# Minibinder design against an Exiguobacterium EIIB protein

The target is a phosphotransferase system EIIB component type 2/3 domain-containing protein from Exiguobacterium.

Target sequence: MDSEIIYFVCESGMASSIMRAAILRKRLCERGISAYVKTCRINELPDQACFIVGETQLIHRHVWKVQCHVHPVDQILDPVAYDVVLESWQKRVRQND

Starting binder, 84 residues: SEEVAKQLREDLAELIRHMMEENKDKFTDKRLVEELKKAVEEDDFEKFEELAKNSPSDVKKVIEKMLIYFKFFLKLIKDLEERQ

Predicted starting complex, target first:
Amino acid sequence: MDSEIIYFVCESGMASSIMRAAILRKRLCERGISAYVKTCRINELPDQACFIVGETQLIHRHVWKVQCHVHPVDQILDPVAYDVVLESWQKRVRQND
Amino acid sequence: SEEVAKQLREDLAELIRHMMEENKDKFTDKRLVEELKKAVEEDDFEKFEELAKNSPSDVKKVIEKMLIYFKFFLKLIKDLEERQ
């Protein structure tokens, strides 16, 4: 179950994170990619979370397990950043097939 | 899909609740709070806009920002539905 979840983490600025996660959710739907997106504060992140998105400084301050995929999305209007997340997710799914 | 549009509406509702909590010292009129929440739940942008216009000055700027977010999410949902 958690292998199908993209976690959008924040420390503060929950409104901006909700907006960015919503764009990611829409982009996933537009491409027909099966994934769930959840927003949470980084201190509430489940131990089994393996695919994480967040602001660059936040994700770089945190120590991630080797198996985690971690991607920055800093701005609401940054289509390249969202594309990187989508492509990384798709590669991960193919590797687990 | 219909599920993603539902999730986007839930995102908006969560964002509005979060903004109210961050500004709880200004959101003291419980009737106004419930009417705003109901307008979001019913996708009633026109009612939300009316509530914003009639709001006390101390909370008005926050509600006007909520309107911007409401428009943002409605545009996302509309774009999604038009591409499907």
């Amino acid at each position: 179950m958690d292998s199908e979840i993209i976690y959008f983490v924040c420390e503060s600025g929950m409104a901006s994170s909700i907006m960015r996660a919503a764009i990611l959710r829409k982009r996933l739907c537009e491409r027909g990619i099966s994934a769930y997106v959840k927003t949470c504060r980084i201190n509430e992140l489940p131990d089994q979370a393996c695919f994480i998105v967040g602001e660059t400084q936040l994700i770089h301050r945190h120590v991630w397990k080797v198996q985690c995929h971690v991607h920055p999305v800093d701005q609401i209007l940054d289509p390249v950043a969202y594309d990187v997340v989508l492509e990384s997710w798709q590669k991960r799914v193919r590797q687990n097939d | 899909s219909e599920e993603v549009a539902k999730q986007l509406r839930e995102d908006l509702a969560e964002l509005i609740r979060h903004m109210m909590e961050e500004n709880k010292d200004k959101f003291t009129d419980k009737r106004l709070v419930e009417e705003l929440k109901k307008a979001v739940e019913e996708d009633d942008f026109e009612k939300f806009e009316e509530l914003a216009k009639n709001s006390p000055s101390d909370v008005k700027k926050v509600i006007e920002k909520m309107l911007i977010y409401f428009k943002f999410f409605l545009k996302l949902i509309k774009d999604l539905e038009e591409r499907q």

The site is mostly helical. Target M14, A15, I18, M19, A22 and I23 form a nonpolar stretch, joined by loop residues I76 and L77, while target R25, K26 and E30 make a charged end around C29. The binder meets this surface with helices 1 and 4. Below, residues belong to the binder unless marked as the target's.

Every structure and binding call here is a computed prediction, with nothing measured. Each step mutates the current lead, the best design so far.

## The contact faces of helices 1 and 4

Step 1 makes H18D + L80F in the starting design, where H18 rests on target M14 and L80 on target C29. Flagging this pair: predicted to be far looser than the current lead. No reliable bound structure emerges. A carboxylate beside a nonpolar surface or a bulky ring near target C29 could be responsible.

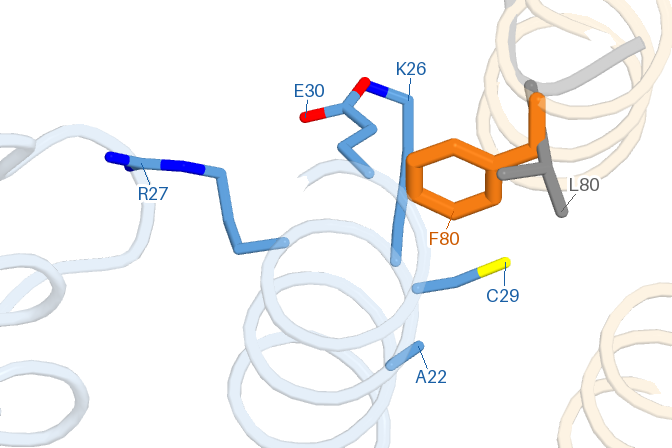
L80F laid onto the earlier design's pose, with the old side chain gray, the new one orange, and target A22, K26, R27, C29 and E30 blue. Here and below, any dashes link polar atoms that lie close in one sampled model; some don't hold up in repeat predictions, and the text doesn't count them.

Step 2 is L15A + M19L + E42N + F73L. L15 touches target A15 and I18, F73 touches target M19 and A22, and binder M19 and E42 make no lasting contact. This variant's modeled binding is stronger, and it becomes the current lead with all four mutations. Binder A15 keeps the leucine's partners, L73 keeps only target M19, and L19, H18 and Y69 now reach target A15. A smaller residue at position 15 may let its neighbors settle closer.

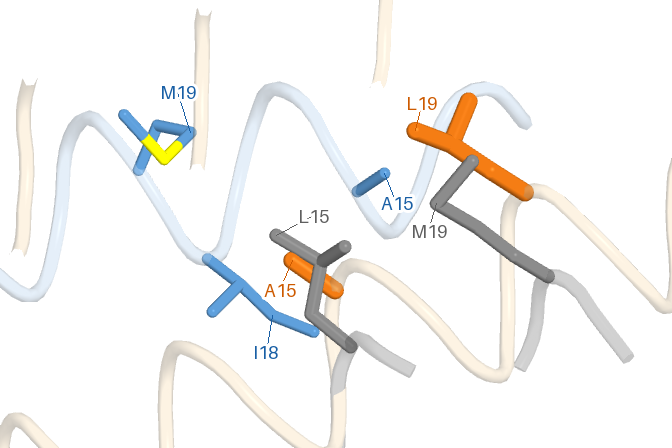
Binder L15A and M19L beside target A15, I18 and M19.

Step 3 is D11E + L76K. D11 forms a salt bridge with target R25 and touches target I18 and A22, while L76 lies against target I23 and K26. Predicted affinity goes down sharply, and the binder's placement is uncertain. The lysine may be repelled by target K26, and the longer acid may fit poorly.

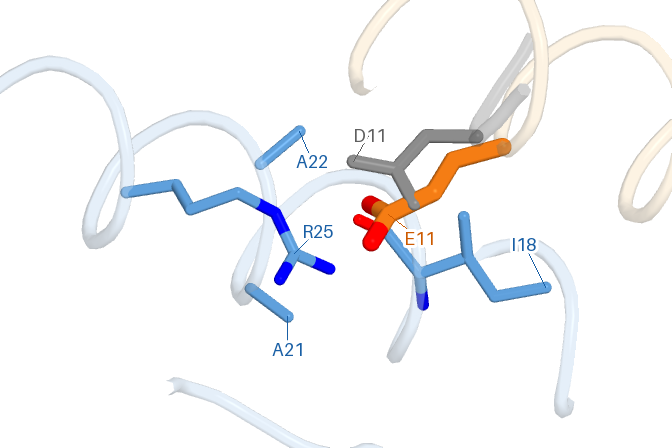
D11E laid onto the earlier design's pose, with target I18, A21, A22 and R25.

Step 4, L19M + L73F, restores two starting residues. L19 touches target A15, and L73 touches target M19. Flagging the reversion: probably indistinguishable from the current lead in modeled binding. Both contacts persist, F73 and L76 regain target A22, and Y69 hydrogen-bonds to the backbone of target S16. This suggests that the gain in step 2 owes more to L15A or E42N, of which only position 15 contacts the target.

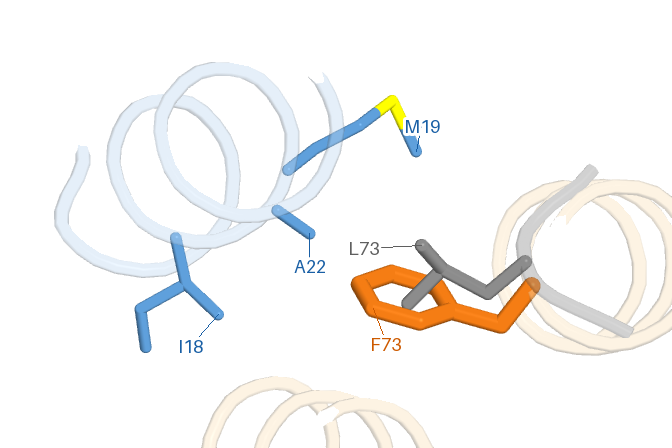
L73F beside target I18, M19 and A22.

## The polar edges and the patch around target A15

Step 5 is Q7E + H18N + E22S + D79T. Q7 touches target R25, H18 covers target M14, A15 and I18, and E22 grazes target G13, M14 and A15. D79 forms a salt bridge with target K26, close to target E30. Binding for this variant is computed to be far weaker than for the current lead. E7 now pairs with target K26, N18 hydrogen-bonds to the backbone of target A15 but loses target I18, and S22 and T79 disengage. The new polar bonds apparently do not repay the losses.

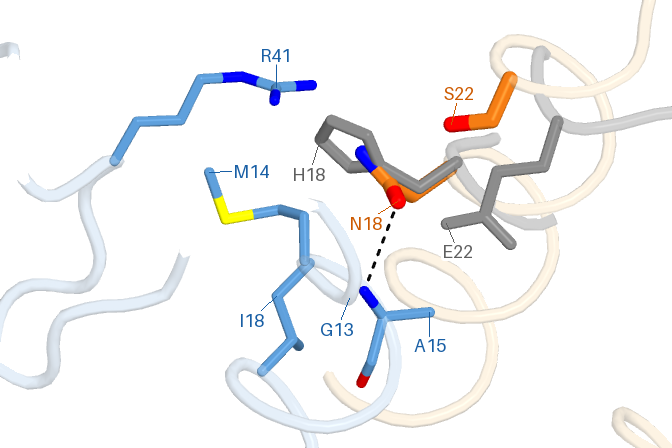
H18N and E22S with target G13, M14, A15, I18 and R41.

Step 6 is S1A + D11Q + Y69E + L80A. S1 brushes target C29 and L80 leans on it, D11 pairs with target R25, and Y69 covers target A15 and M19. Predicted affinity drops steeply, with no dependable model of the complex. Glutamine cannot form the salt bridge, and glutamate brings charge to a nonpolar patch, so either is a plausible cause.

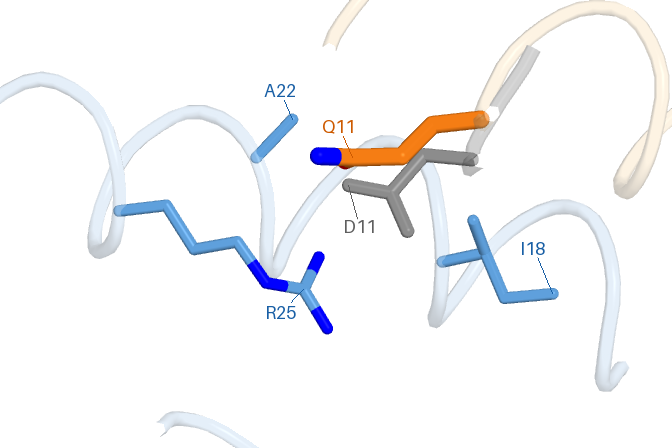
D11Q with target I18, A22 and R25.

Step 7, Q7K + D11E, changes two residues that both meet target R25. Flagging this pair: expected to be far looser than the current lead. The bound arrangement is unresolved. Lysine may repel the target's arginine, and D11E, shared with step 3, raises the possibility that the acid's length matters as well as its charge.

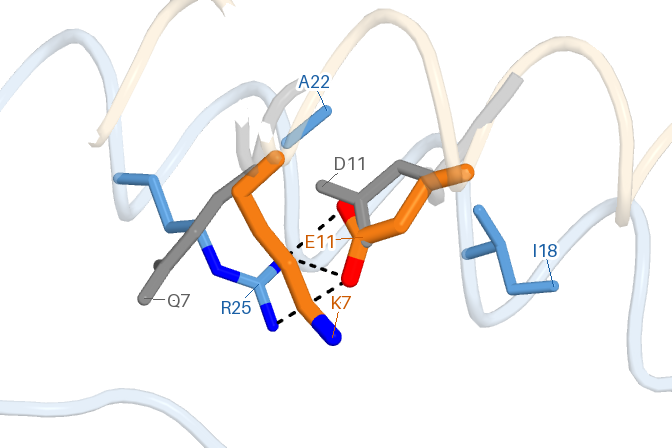
D11E and Q7K with target I18, A22 and R25.

Step 8 is L19M + Y69T. Both old residues touch target A15, and Y69 also touches target M19. Modeled binding is on par with that of the current lead, which stays. Binder M19 keeps target A15, T69 keeps only target M19, and L76 gains target A22. An aromatic ring at position 69 seems dispensable in this setting.

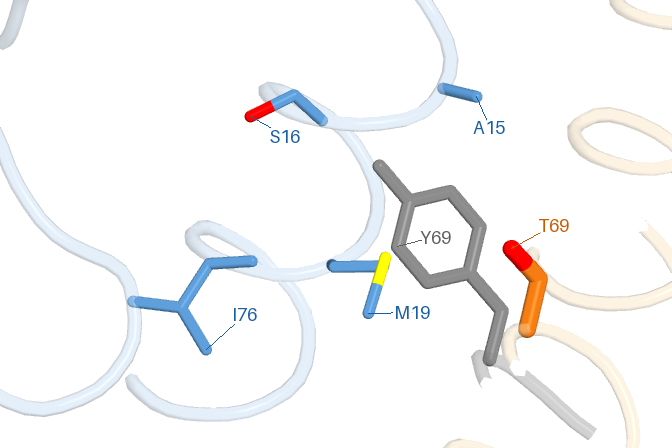
Y69T with target A15, S16, M19 and I76.

Step 9 is H18V + Y69W + D79Y + L80Y. H18 and Y69 share the patch around target A15, D79 pairs with target K26, and L80 touches target C29. Predicted affinity goes down. V18 keeps the histidine's partners, W69 adds target S16 and I76, and Y80 touches target K26 and hydrogen-bonds to target E30. However, Y79 loses the salt bridge, D11 leaves target I18 and F72 leaves target M19. The large rings may gain peripheral contacts at the expense of the central fit.

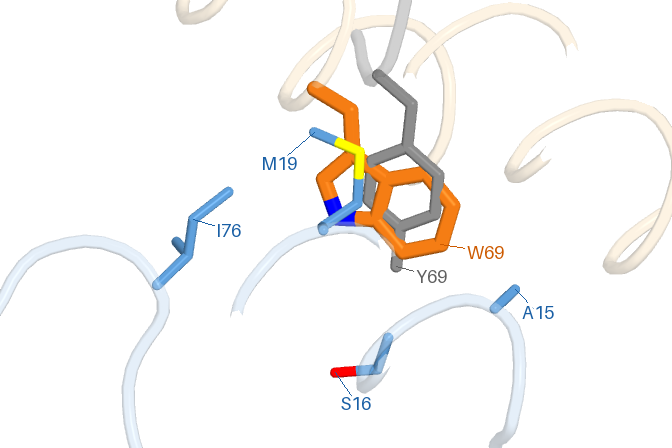
Y69W with target A15, S16, M19 and I76.

Step 10 is Q7L + E14D + H18D + F72I. Q7 touches target R25, E14 touches target I18, H18 covers target M14, A15 and I18, and F72 sits among target M19, I23, I76 and L77. Flagging this set: predicted to be much looser than the current lead. The binder cannot be placed with confidence. H18D recurs from step 1, which makes it a suspect, though shortening positions 14 and 72 could also cost packing.

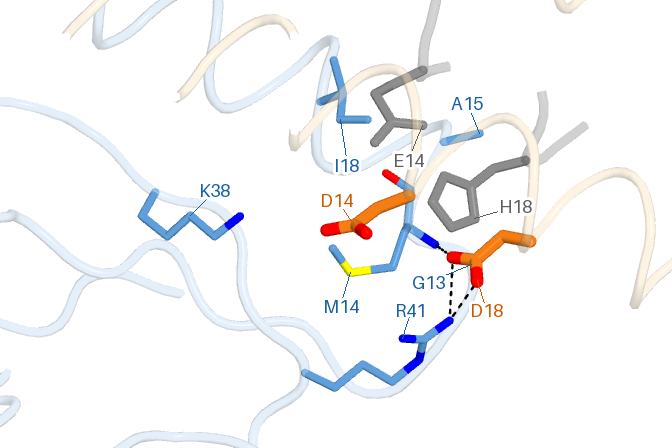
H18D and E14D with target G13, M14, A15, I18, K38 and R41.

Step 11 is A15Y + H18Q. Both old residues touch target A15 and I18, and H18 also reaches target M14. This variant's computed binding is far weaker than the current lead's. Q18 keeps the histidine's partners, while Y15 trades target I18 for target M19. D11 loses target I18, Y69 loses target A15 and F72 loses target I76, as though the tyrosine wedges the surfaces apart.

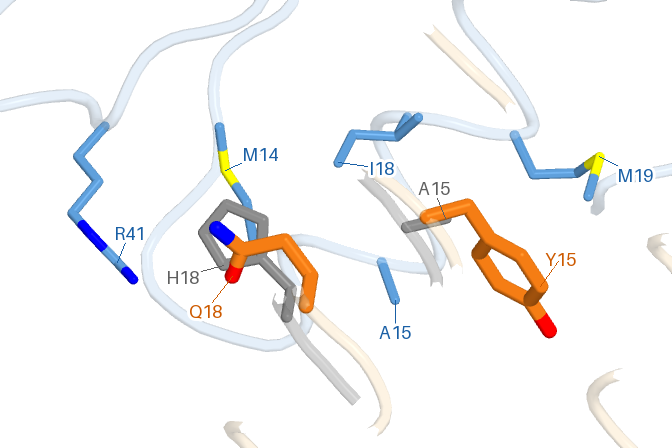
Binder H18Q and A15Y with target M14, A15, I18, M19 and R41.

Step 12 is S1A + A15S + Y69E + D79S. S1 skims target C29, binder A15 meets target A15 and I18, Y69 covers target A15 and M19, and D79 pairs with target K26. Predicted affinity falls a long way, and no trustworthy complex results. Y69E recurs from step 6, and burying its charge or the hydroxyl of S15 would probably be costly.

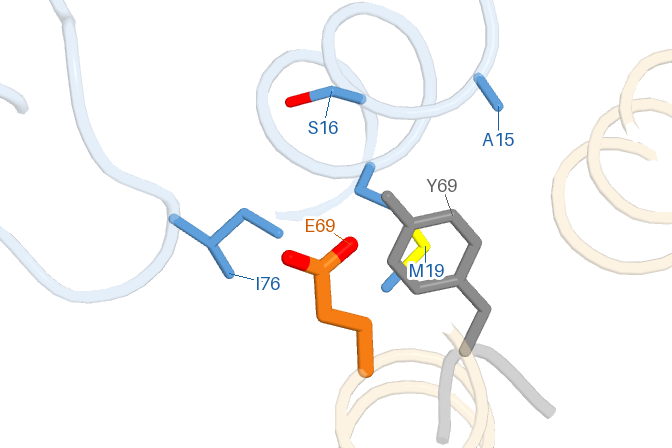
Y69E laid onto the earlier design's pose, with target A15, S16, M19 and I76.

## The middle of helix 4 and the binder's body

Step 13 is L73Y + L76I. L73 rests on target M19, and L76 on target I23 and K26. Flagging this pair: modeled as looser than the current lead. Y73 only grazes target M19, I76 keeps just target K26, and F72 loses target M19 and I23. Phenylalanine is tolerated at position 73 in step 4, so the added hydroxyl or isoleucine's branching near the backbone is a likelier cause than the ring itself.

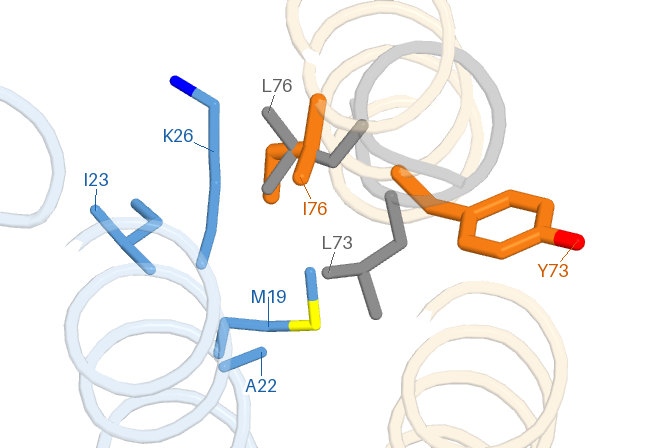
L76I and L73Y with target M19, A22, I23 and K26.

Step 14 is D11E + F72A. D11 bridges to target R25, and F72 nestles among target M19, I23, I76 and L77. Binding is predicted to be much weaker than for the current lead, with no settled bound position. Alanine probably leaves the nonpolar patch uncovered. D11E again accompanies a large loss, although it has not been tested alone.

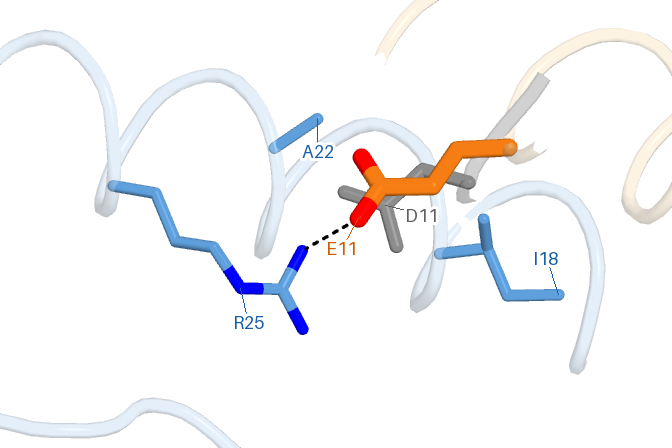
D11E with target I18, A22 and R25.

Step 15 is H18Q + F72M. H18 covers target M14, A15 and I18, and F72 contacts target M19, I23, I76 and L77. Predicted affinity goes up, and both mutations enter the current lead. Q18 keeps the same partners, M72 keeps all but target I23, and E22 gains a hydrogen bond to the backbone of target A15. The flexible side chains may fit the surface more comfortably, but neither can take sole credit. The result also points to A15Y as the likelier problem in step 11.

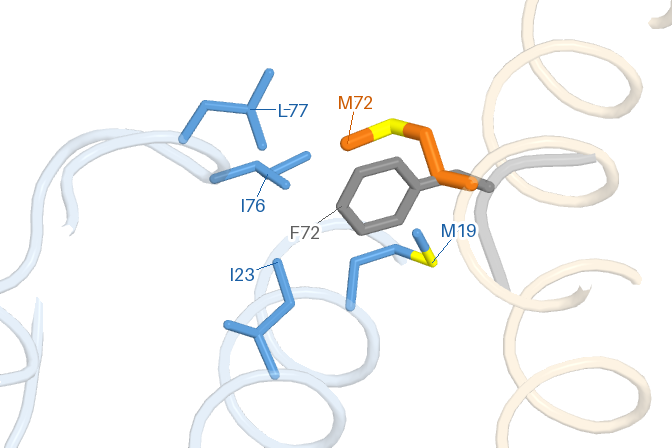
F72M with target M19, I23, I76 and L77.

Step 16 is F45V + I63V, in helices 3 and 4, where neither residue has a lasting contact with the target. This variant's modeled binding is stronger, and it becomes the current lead. Neither valine engages the target. Binder A15 regains target A15, lost in the previous step, L73 reaches target A22, and the E22 hydrogen bond disappears. Repacking within the binder may shift its helices, but the contacts do not clearly explain the gain.

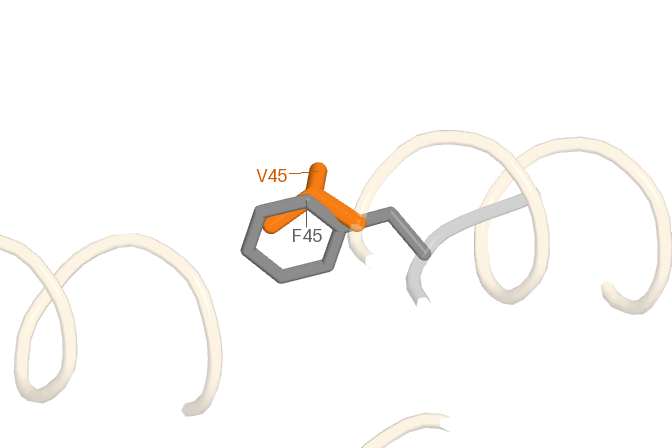
F45V, with no target residue close enough to be drawn.

## The charged end around target K26 and C29

Step 17 is V4T + R83F. V4 touches target C29, and R83 only brushes target E30. Flagging this pair: probably indistinguishable in predicted binding from the current lead, which stays. T4, similar in shape to valine, keeps target C29, and F83 makes no stable contact. D79 loses both its salt bridge to target K26 and its proximity to the like charge of target E30, effects that may offset each other.

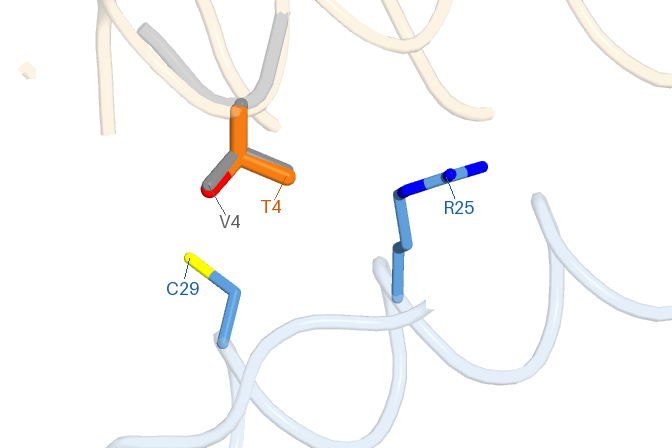
V4T with target R25 and C29.

Step 18 is V4E + L76R. V4 rests on target C29, and L76 on target I23 and K26. Computed binding is far weaker than the current lead's, and the complex cannot be modeled reliably. As in step 3, a positive charge at position 76 may be repelled by target K26 and poorly suited to target I23, though V4E could contribute.

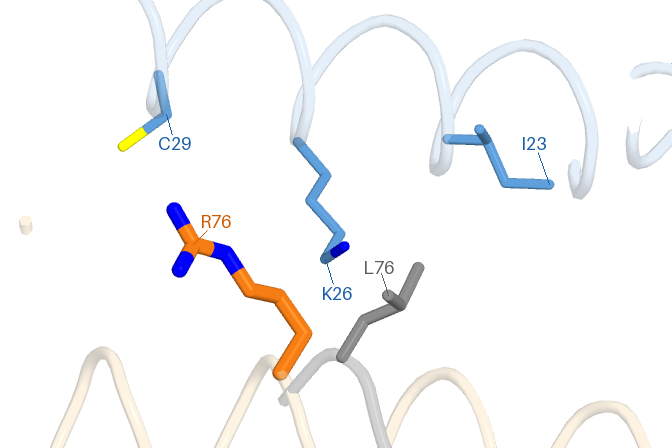
L76R with target I23, K26 and C29.

## The whole interface

The best design is the one from step 16, carrying L15A + H18Q + M19L + E42N + F45V + I63V + F72M + F73L. It is predicted to bind far better than the start, and its interface is modeled with confidence.

Final binder sequence: SEEVAKQLREDLAEAIRQLMEENKDKFTDKRLVEELKKAVENDDVEKFEELAKNSPSDVKKVVEKMLIYFKMLLKLIKDLEERQ

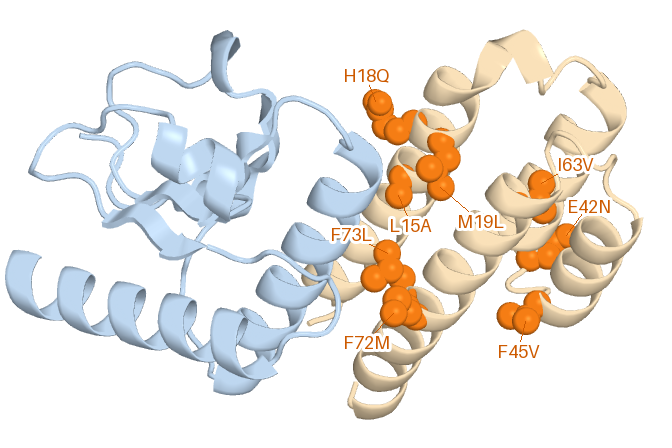
The final complex, with the target pale blue, the binder pale orange, and side chains that differ from the start as orange spheres.

The predictions favor a close, mostly nonpolar fit with salt bridges at the edge, although mutations always come in groups, so preferences at single positions are inferences. On helix 1, they favor aspartate at 11 facing target R25, a small alanine at 15 against target A15 and I18, and a neutral residue such as glutamine at 18 over target M14. Position 19 accepts leucine or methionine.

On helix 4, they favor methionine at 72, alongside Q18, to cover target M19, I76 and L77. Leucine or phenylalanine suits 73, and leucine suits 76 against target I23 and K26. Position 69 takes tyrosine or threonine. D79 pairs with target K26, though that bridge appears dispensable, and smaller residues at 45 and 63 together help from outside the interface.

The predictions argue against lengthening or neutralizing D11, adding bulk at 15, placing acids at 18 or 69, trimming 72 to alanine, and putting a positive charge at 76.